# Tuning a helical minibinder against a bacterial GatB/YqeY domain protein

The binder covered a mostly helical surface on a bacterial GatB/YqeY domain-containing protein. Methionines and a tryptophan give this surface some hydrophobic character, and lysines and arginines run alongside them.

Target sequence: MSLREILQTDMKQAMKDRENGKLRLAVLRMVWAAIRNKEIDEKTELKDDAVLAVIMKEVKQREDTIKEVKDANRPDVVEKNQQEIEVLKKYLPQQLSDEELKAIVAEAIEKTGAKSMKDMGKVMGTVMARTKGQASGQRVNAMVKSLLG

Starting binder, 82 residues: EPVKAKSEEEREEFEEAFDRLFPLWMALLGAIPYLQVQLSRLRAAGEGGGELARQVERTIAALQELRDSVQELMEAFDEAAN

The binder's first helix ran across the site from target K16 to I40, while its second lay against target M15, K16, R18 and R29. All the structures and every shift in binding described here came from computation, and none was checked by experiment. Each mutant was made from the best design so far and compared with it.

## 1. F18Y/L29K/D78Q

With F18Y/L29K/D78Q, predicted binding was greatly reduced. Binder F18 had rested on target K12, M15 and K16, binder L29 on target R29 and W32, and binder D78 had formed salt bridges with target K16 and R18. The mutant could not be placed reliably. A lysine beside the target's arginine may have been repelled, but the swaps cannot be separated.

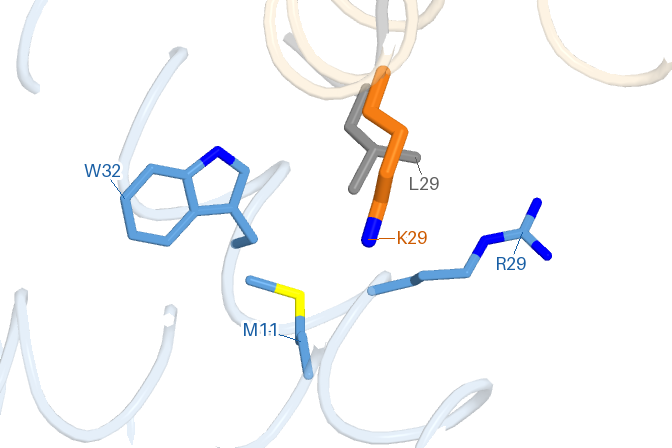
L29K near target M11, R29 and W32, laid onto the earlier design's pose, with the old side chain gray, the new one orange and target residues blue. Only one of the repeated predictions is pictured each time, with dashes for its possible hydrogen bonds; a bond that most other predictions lack is treated as absent in the text.

## 2. K6E

K6E left predicted binding essentially unchanged. Neither side chain at this binder loop position made lasting contact with the target, which probably explains why reversing the charge mattered so little. The swap was not kept.

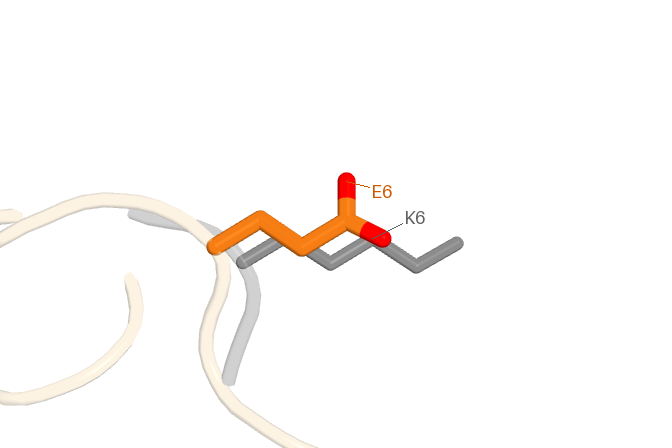
K6E, with no target residue near enough to draw.

## 3. W25Y/M74A

W25Y/M74A improved predicted binding and became the best design so far. Binder W25 had spanned target M11, M15, L25 and R29, whereas the tyrosine rested only on M15, which binder A74 now hardly reached. Binder F22 gained contact with target M11 and M15, and binder V37 with target I40, although binder L29 left target R29. Smaller side chains may have let the helices settle differently, but neither swap can be credited alone.

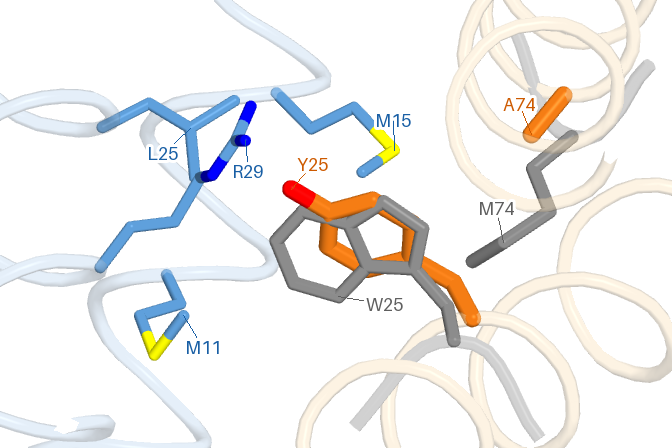
W25Y and M74A with target M11, M15, L25 and R29.

## 4. D19S/F22H/D78E

Predicted binding fell sharply with D19S/F22H/D78E, and no dependable complex emerged. Binder D19 had paired with target K12, F22 had covered target M11, K12 and M15, and D78 had paired with target K16 and R18. Losing a charge while making a hydrophobic contact more polar plausibly outweighed anything the glutamate preserved.

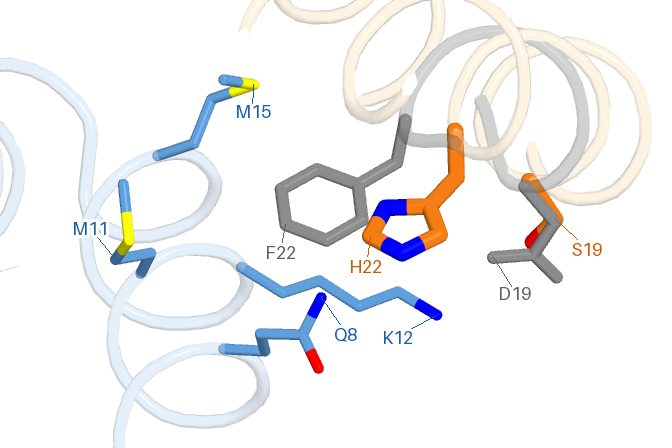
F22H and D19S, laid onto the earlier design's pose, with target Q8, M11, K12 and M15.

## 5. F18L

F18L alone greatly reduced predicted binding, leaving the binder's position uncertain. The phenylalanine had lain across target K12, M15 and K16. Lysines have long hydrocarbon stems, and a broad ring probably covers them and the methionine better than leucine can.

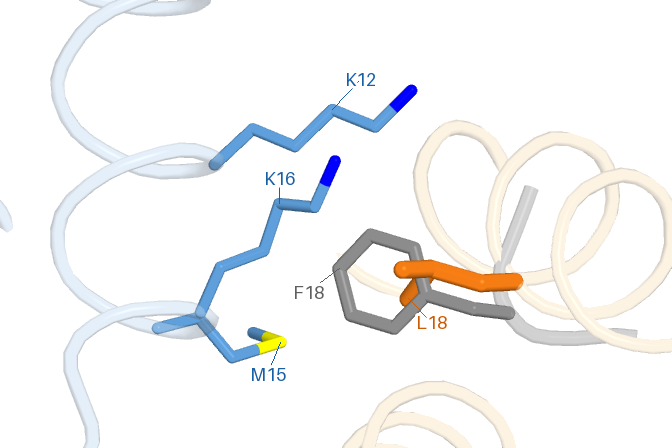
F18L beside target K12, M15 and K16.

## 6. P33S

Predicted binding improved with P33S, which was carried forward. The proline had only grazed target R36, N37 and I40, while the serine hydrogen-bonded to N37. Binder L29 regained target R29, binder V37 reached target N37, and binder R41 formed a salt bridge with target D41. Removing a proline from the helix may have helped seat this whole stretch.

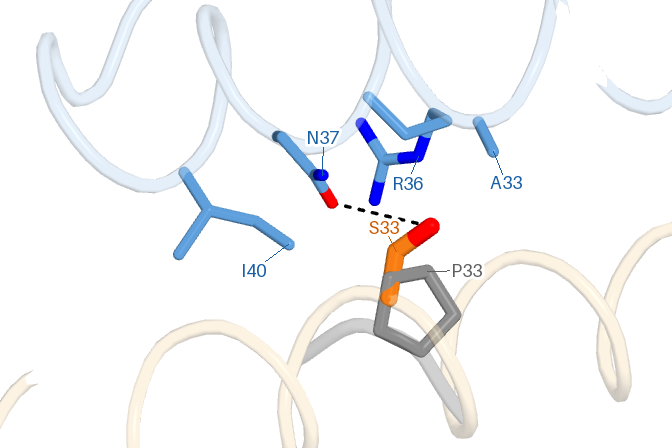
P33S with target A33, R36, N37 and I40.

## 7. Y25Q/S33T/E75W

For Y25Q/S33T/E75W, predicted binding was much reduced. Binder Q25 still touched target M15 but lacked the hydrogen bond that Y25 now made to target R29. Binder T33 leaned on target A33, R36 and N37 without serine's hydrogen bond. Binder W75 traded packing on target M15 for a bond to its backbone and contact with target R18, while binder R67 and Q71 lost packing. Any of these losses could have contributed.

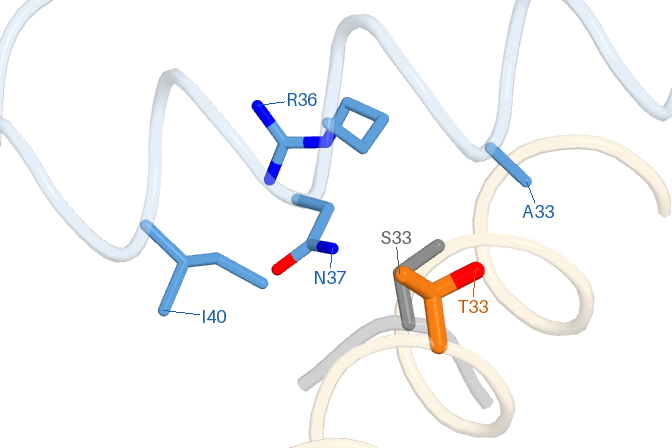
S33T facing target A33, R36, N37 and I40.

## 8. P23D/Q64E/D78H

P23D/Q64E/D78H gave improved predicted binding and took over as the best design so far. Binder positions 23 and 64 had no persistent target contact before or after. Binder H78 stayed against target K16 but gave up aspartate's salt bridges, while binder F22 gained target Q8 and binder E75 gained target R18. These contacts do not readily explain the gain, though losing another helical proline might have helped.

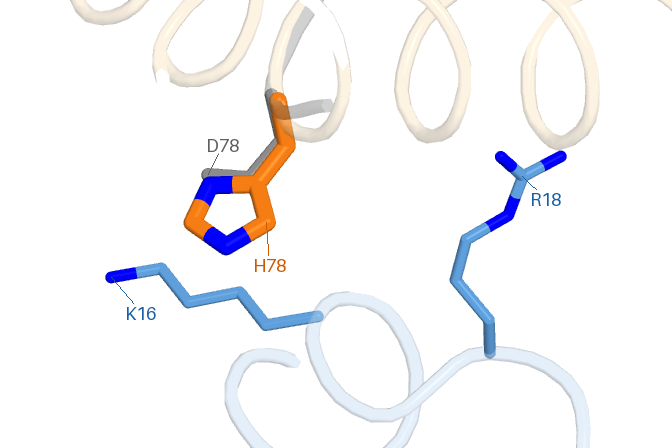
D78H next to target K16 and R18.

## 9. F22I

F22I reduced predicted binding. Binder F22 had reached target Q8, M11, K12 and M15, but isoleucine kept only K12 and M15. The shorter, branched side chain apparently could not span the patch.

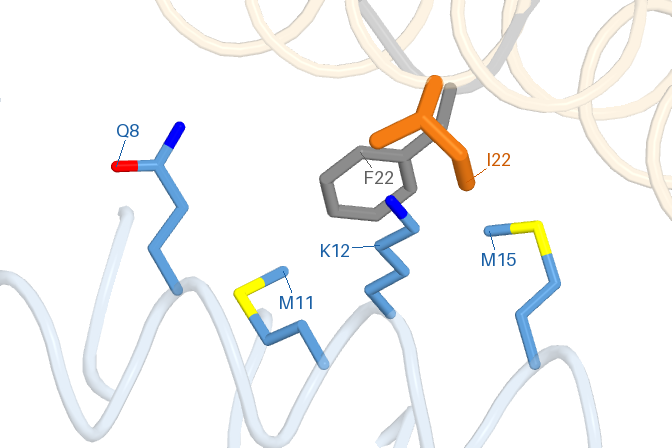
F22I with target Q8, M11, K12 and M15.

## 10. Y25N/E79P

Y25N/E79P brought a large reduction in predicted binding. Binder N25 kept the hydrogen bond to target R29 but lost the ring's contact with target M15. Binder E79 had only brushed target R18, and proline there may have disturbed the second helix. Binder V37 and R41 also lost contacts with target D41, and new polar contacts from binder E15 and Q71 evidently did not compensate.

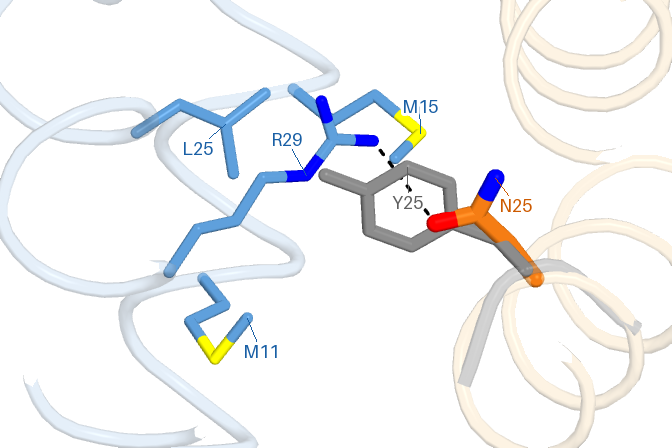
Y25N among target M11, M15, L25 and R29.

## 11. F18L/E75N

Predicted binding was reduced by F18L/E75N. Binder L18 held on to target K16 but lost K12 and M15. Binder N75 exchanged packing on target M15 for hydrogen bonds to its backbone and to target R18. Given mutant 5, the missing ring was the likelier cause.

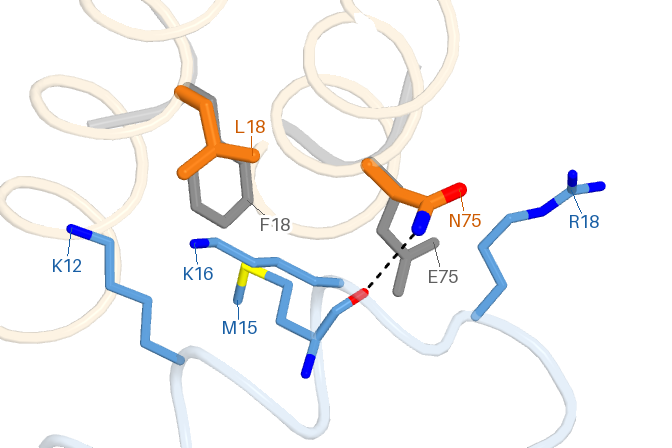
F18L and E75N with target K12, M15, K16 and R18.

## 12. L29V/R41M/E79S

With L29V/R41M/E79S, predicted binding went down. Binder V29 touched target R29 but no longer reached W32. Binder M41 lost arginine's salt bridge and backbone hydrogen bond to target D41, while position 79 remained marginal to target R18. Either the shorter side chain or the lost charge could have been responsible.

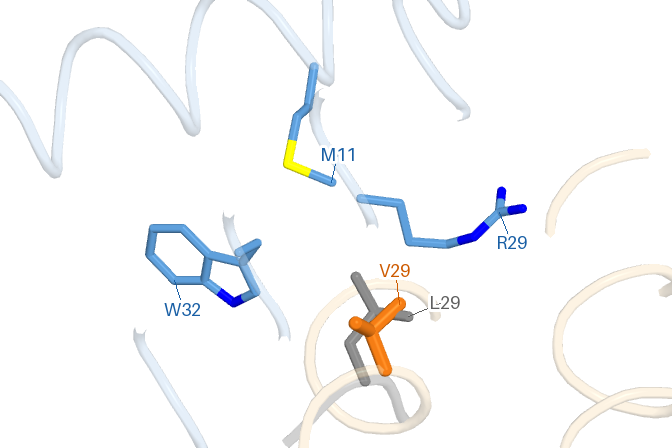
L29V near target M11, R29 and W32.

## 13. S33N/E75M

S33N/E75M lowered predicted binding. Binder N33 still hydrogen-bonded to target N37 but lost contact with R36, and binder M75 retained target M15 and R18, adding a backbone hydrogen bond. Binder L29, Y34 and V37 lost target W32, I40 and N37, respectively, hinting that asparagine was too bulky for the gap.

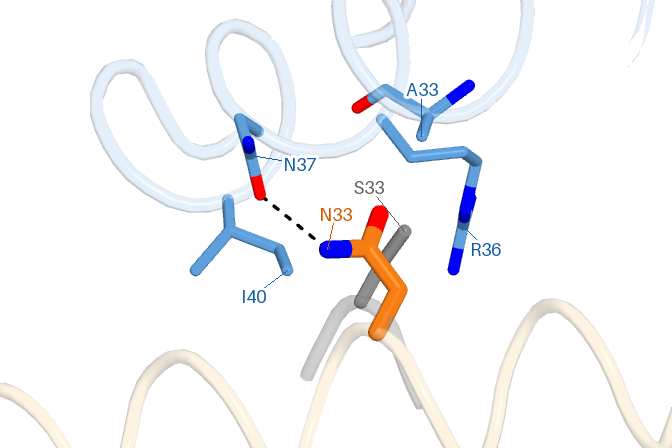
S33N with target A33, R36, N37 and I40.

## 14. F18L/M26K

Predicted binding dropped steeply for F18L/M26K. Binder L18 kept target K12 and K16 but missed M15. Binder M26 had covered target Q8, M11 and W32, whereas lysine engaged only Q8, with a hydrogen bond. Binder L29 picked up target M11, but both swaps gave up hydrophobic contact, which probably drove the loss.

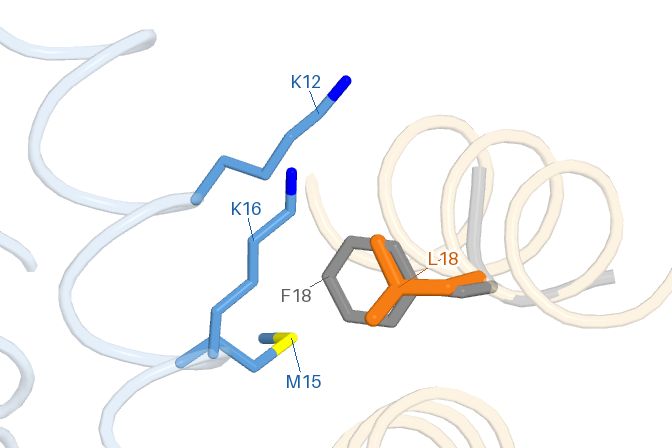
F18L against target K12, M15 and K16.

## 15. F18L/F22I/R41L

F18L/F22I/R41L severely reduced predicted binding, and no trustworthy arrangement was found. It removed the binder's rings over target K12 and M15, along with its salt bridge to target D41. Each ring swap had already been unfavorable alone.

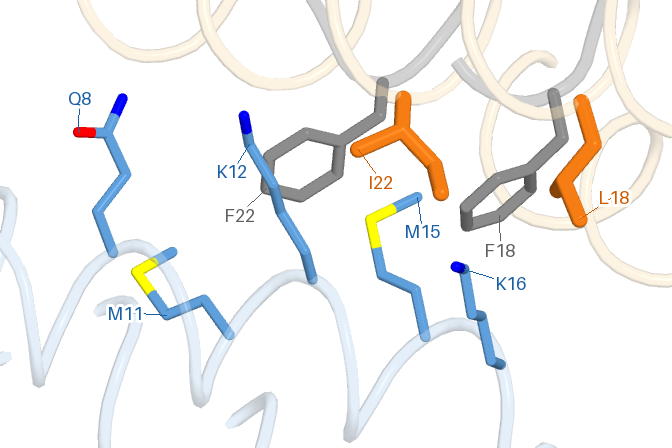
F22I and F18L with target Q8, M11, K12, M15 and K16.

## 16. F18Q/D19V

After F18Q/D19V, predicted binding was strongly reduced. Binder Q18 kept only target K16, and binder V19 scarcely met target K12, which D19 had held in a salt bridge. That lysine thus lost both its aromatic cover and its opposite charge, a plausible reason for the drop.

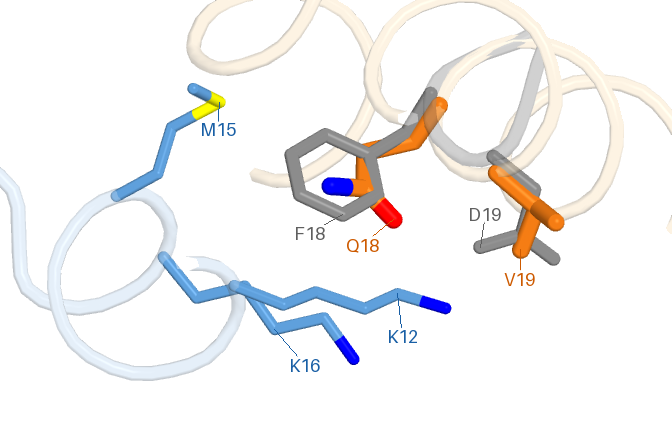
F18Q and D19V beside target K12, M15 and K16.

## 17. A62S/H78D

Predicted binding was about the same with A62S/H78D, so it was not adopted. Binder position 62 stayed clear of the target. Binder D78 restored the salt bridges to target K16 and R18, while binder Q71 lost target L25 and binder E75 lost R18. This suggests that histidine was not the main source of mutant 8's gain.

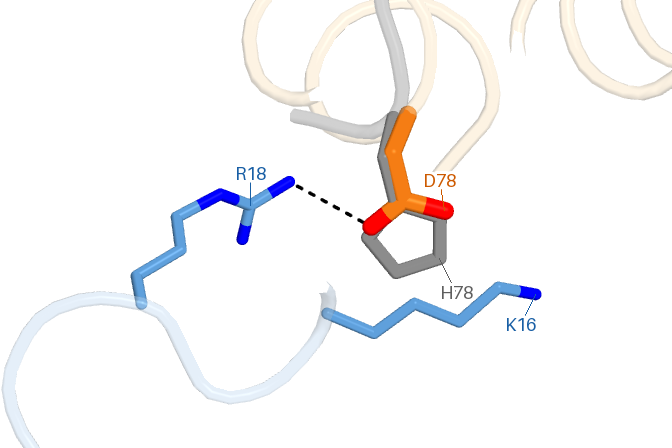
H78D with target K16 and R18.

## 18. E75Q

E75Q made no real difference to predicted binding and was not retained. Like the glutamate, binder Q75 lay against target M15 and R18, and it added backbone-mediated hydrogen bonds with both. The negative charge here appeared dispensable.

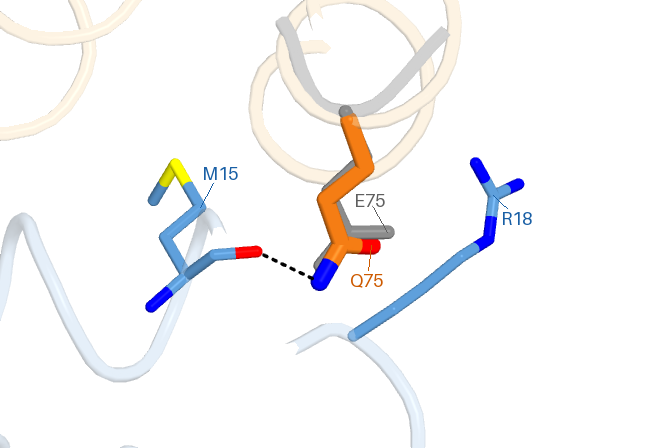
E75Q next to target M15 and R18.

## 19. L29D

L29D resulted in reduced predicted binding. Binder D29 still touched target R29, but formed no salt bridge and lost W32. Binder S33 also lost target R36 and N37, and binder V37 lost target D41. Despite the nearby arginine, this spot seemed to need leucine's hydrophobic reach.

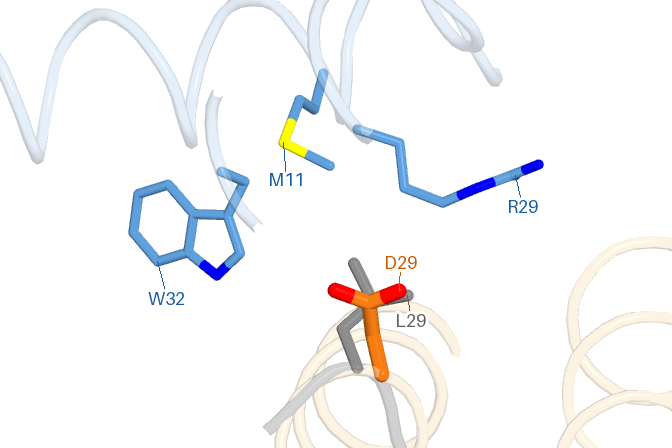
L29D with target M11, R29 and W32.

## What this target wants from a binder

The best design overall was mutant 8, carrying P23D/W25Y/P33S/Q64E/M74A/D78H. Its interface was modelled with confidence, and its predicted binding was greatly improved over the start.

Final binder: EPVKAKSEEEREEFEEAFDRLFDLYMALLGAISYLQVQLSRLRAAGEGGGELARQVERTIAALEELRDSVQELAEAFHEAAN

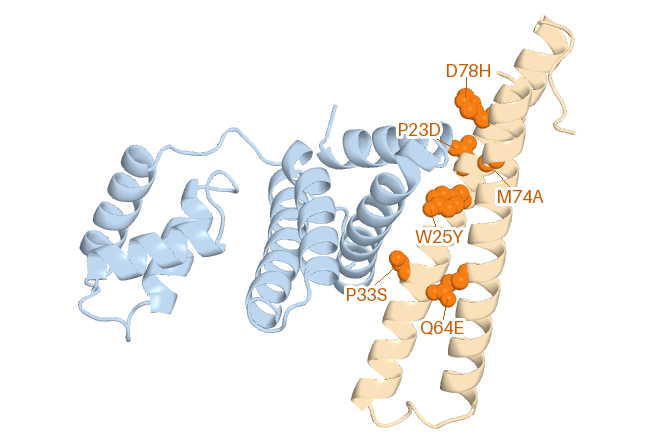
The whole final complex, with the target pale blue, the binder pale orange and side chains that differ from the start as orange spheres.

The predictions favor phenylalanines at binder positions 18 and 22, covering target M15 and its neighbors, and leucine at 29, reaching target R29 and W32. They also favor a small serine at 33, hydrogen-bonded to target N37. Single swaps support each of these choices.

Combined swaps suggest, less firmly, keeping binder Y25 against target M15 and R29, binder M26 on target M11 and W32, and the salt bridges from binder D19 to target K12 and binder R41 to target D41. Binder position 75 tolerated glutamate or glutamine, and 78 seemed to accept histidine or aspartate.

The predictions argue against shrinking the phenylalanines, putting charges at hydrophobic positions 26 and 29, and probably placing proline within the helices. On this lysine- and arginine-rich surface, they favor keeping hydrophobic coverage over trading it for extra polar contacts.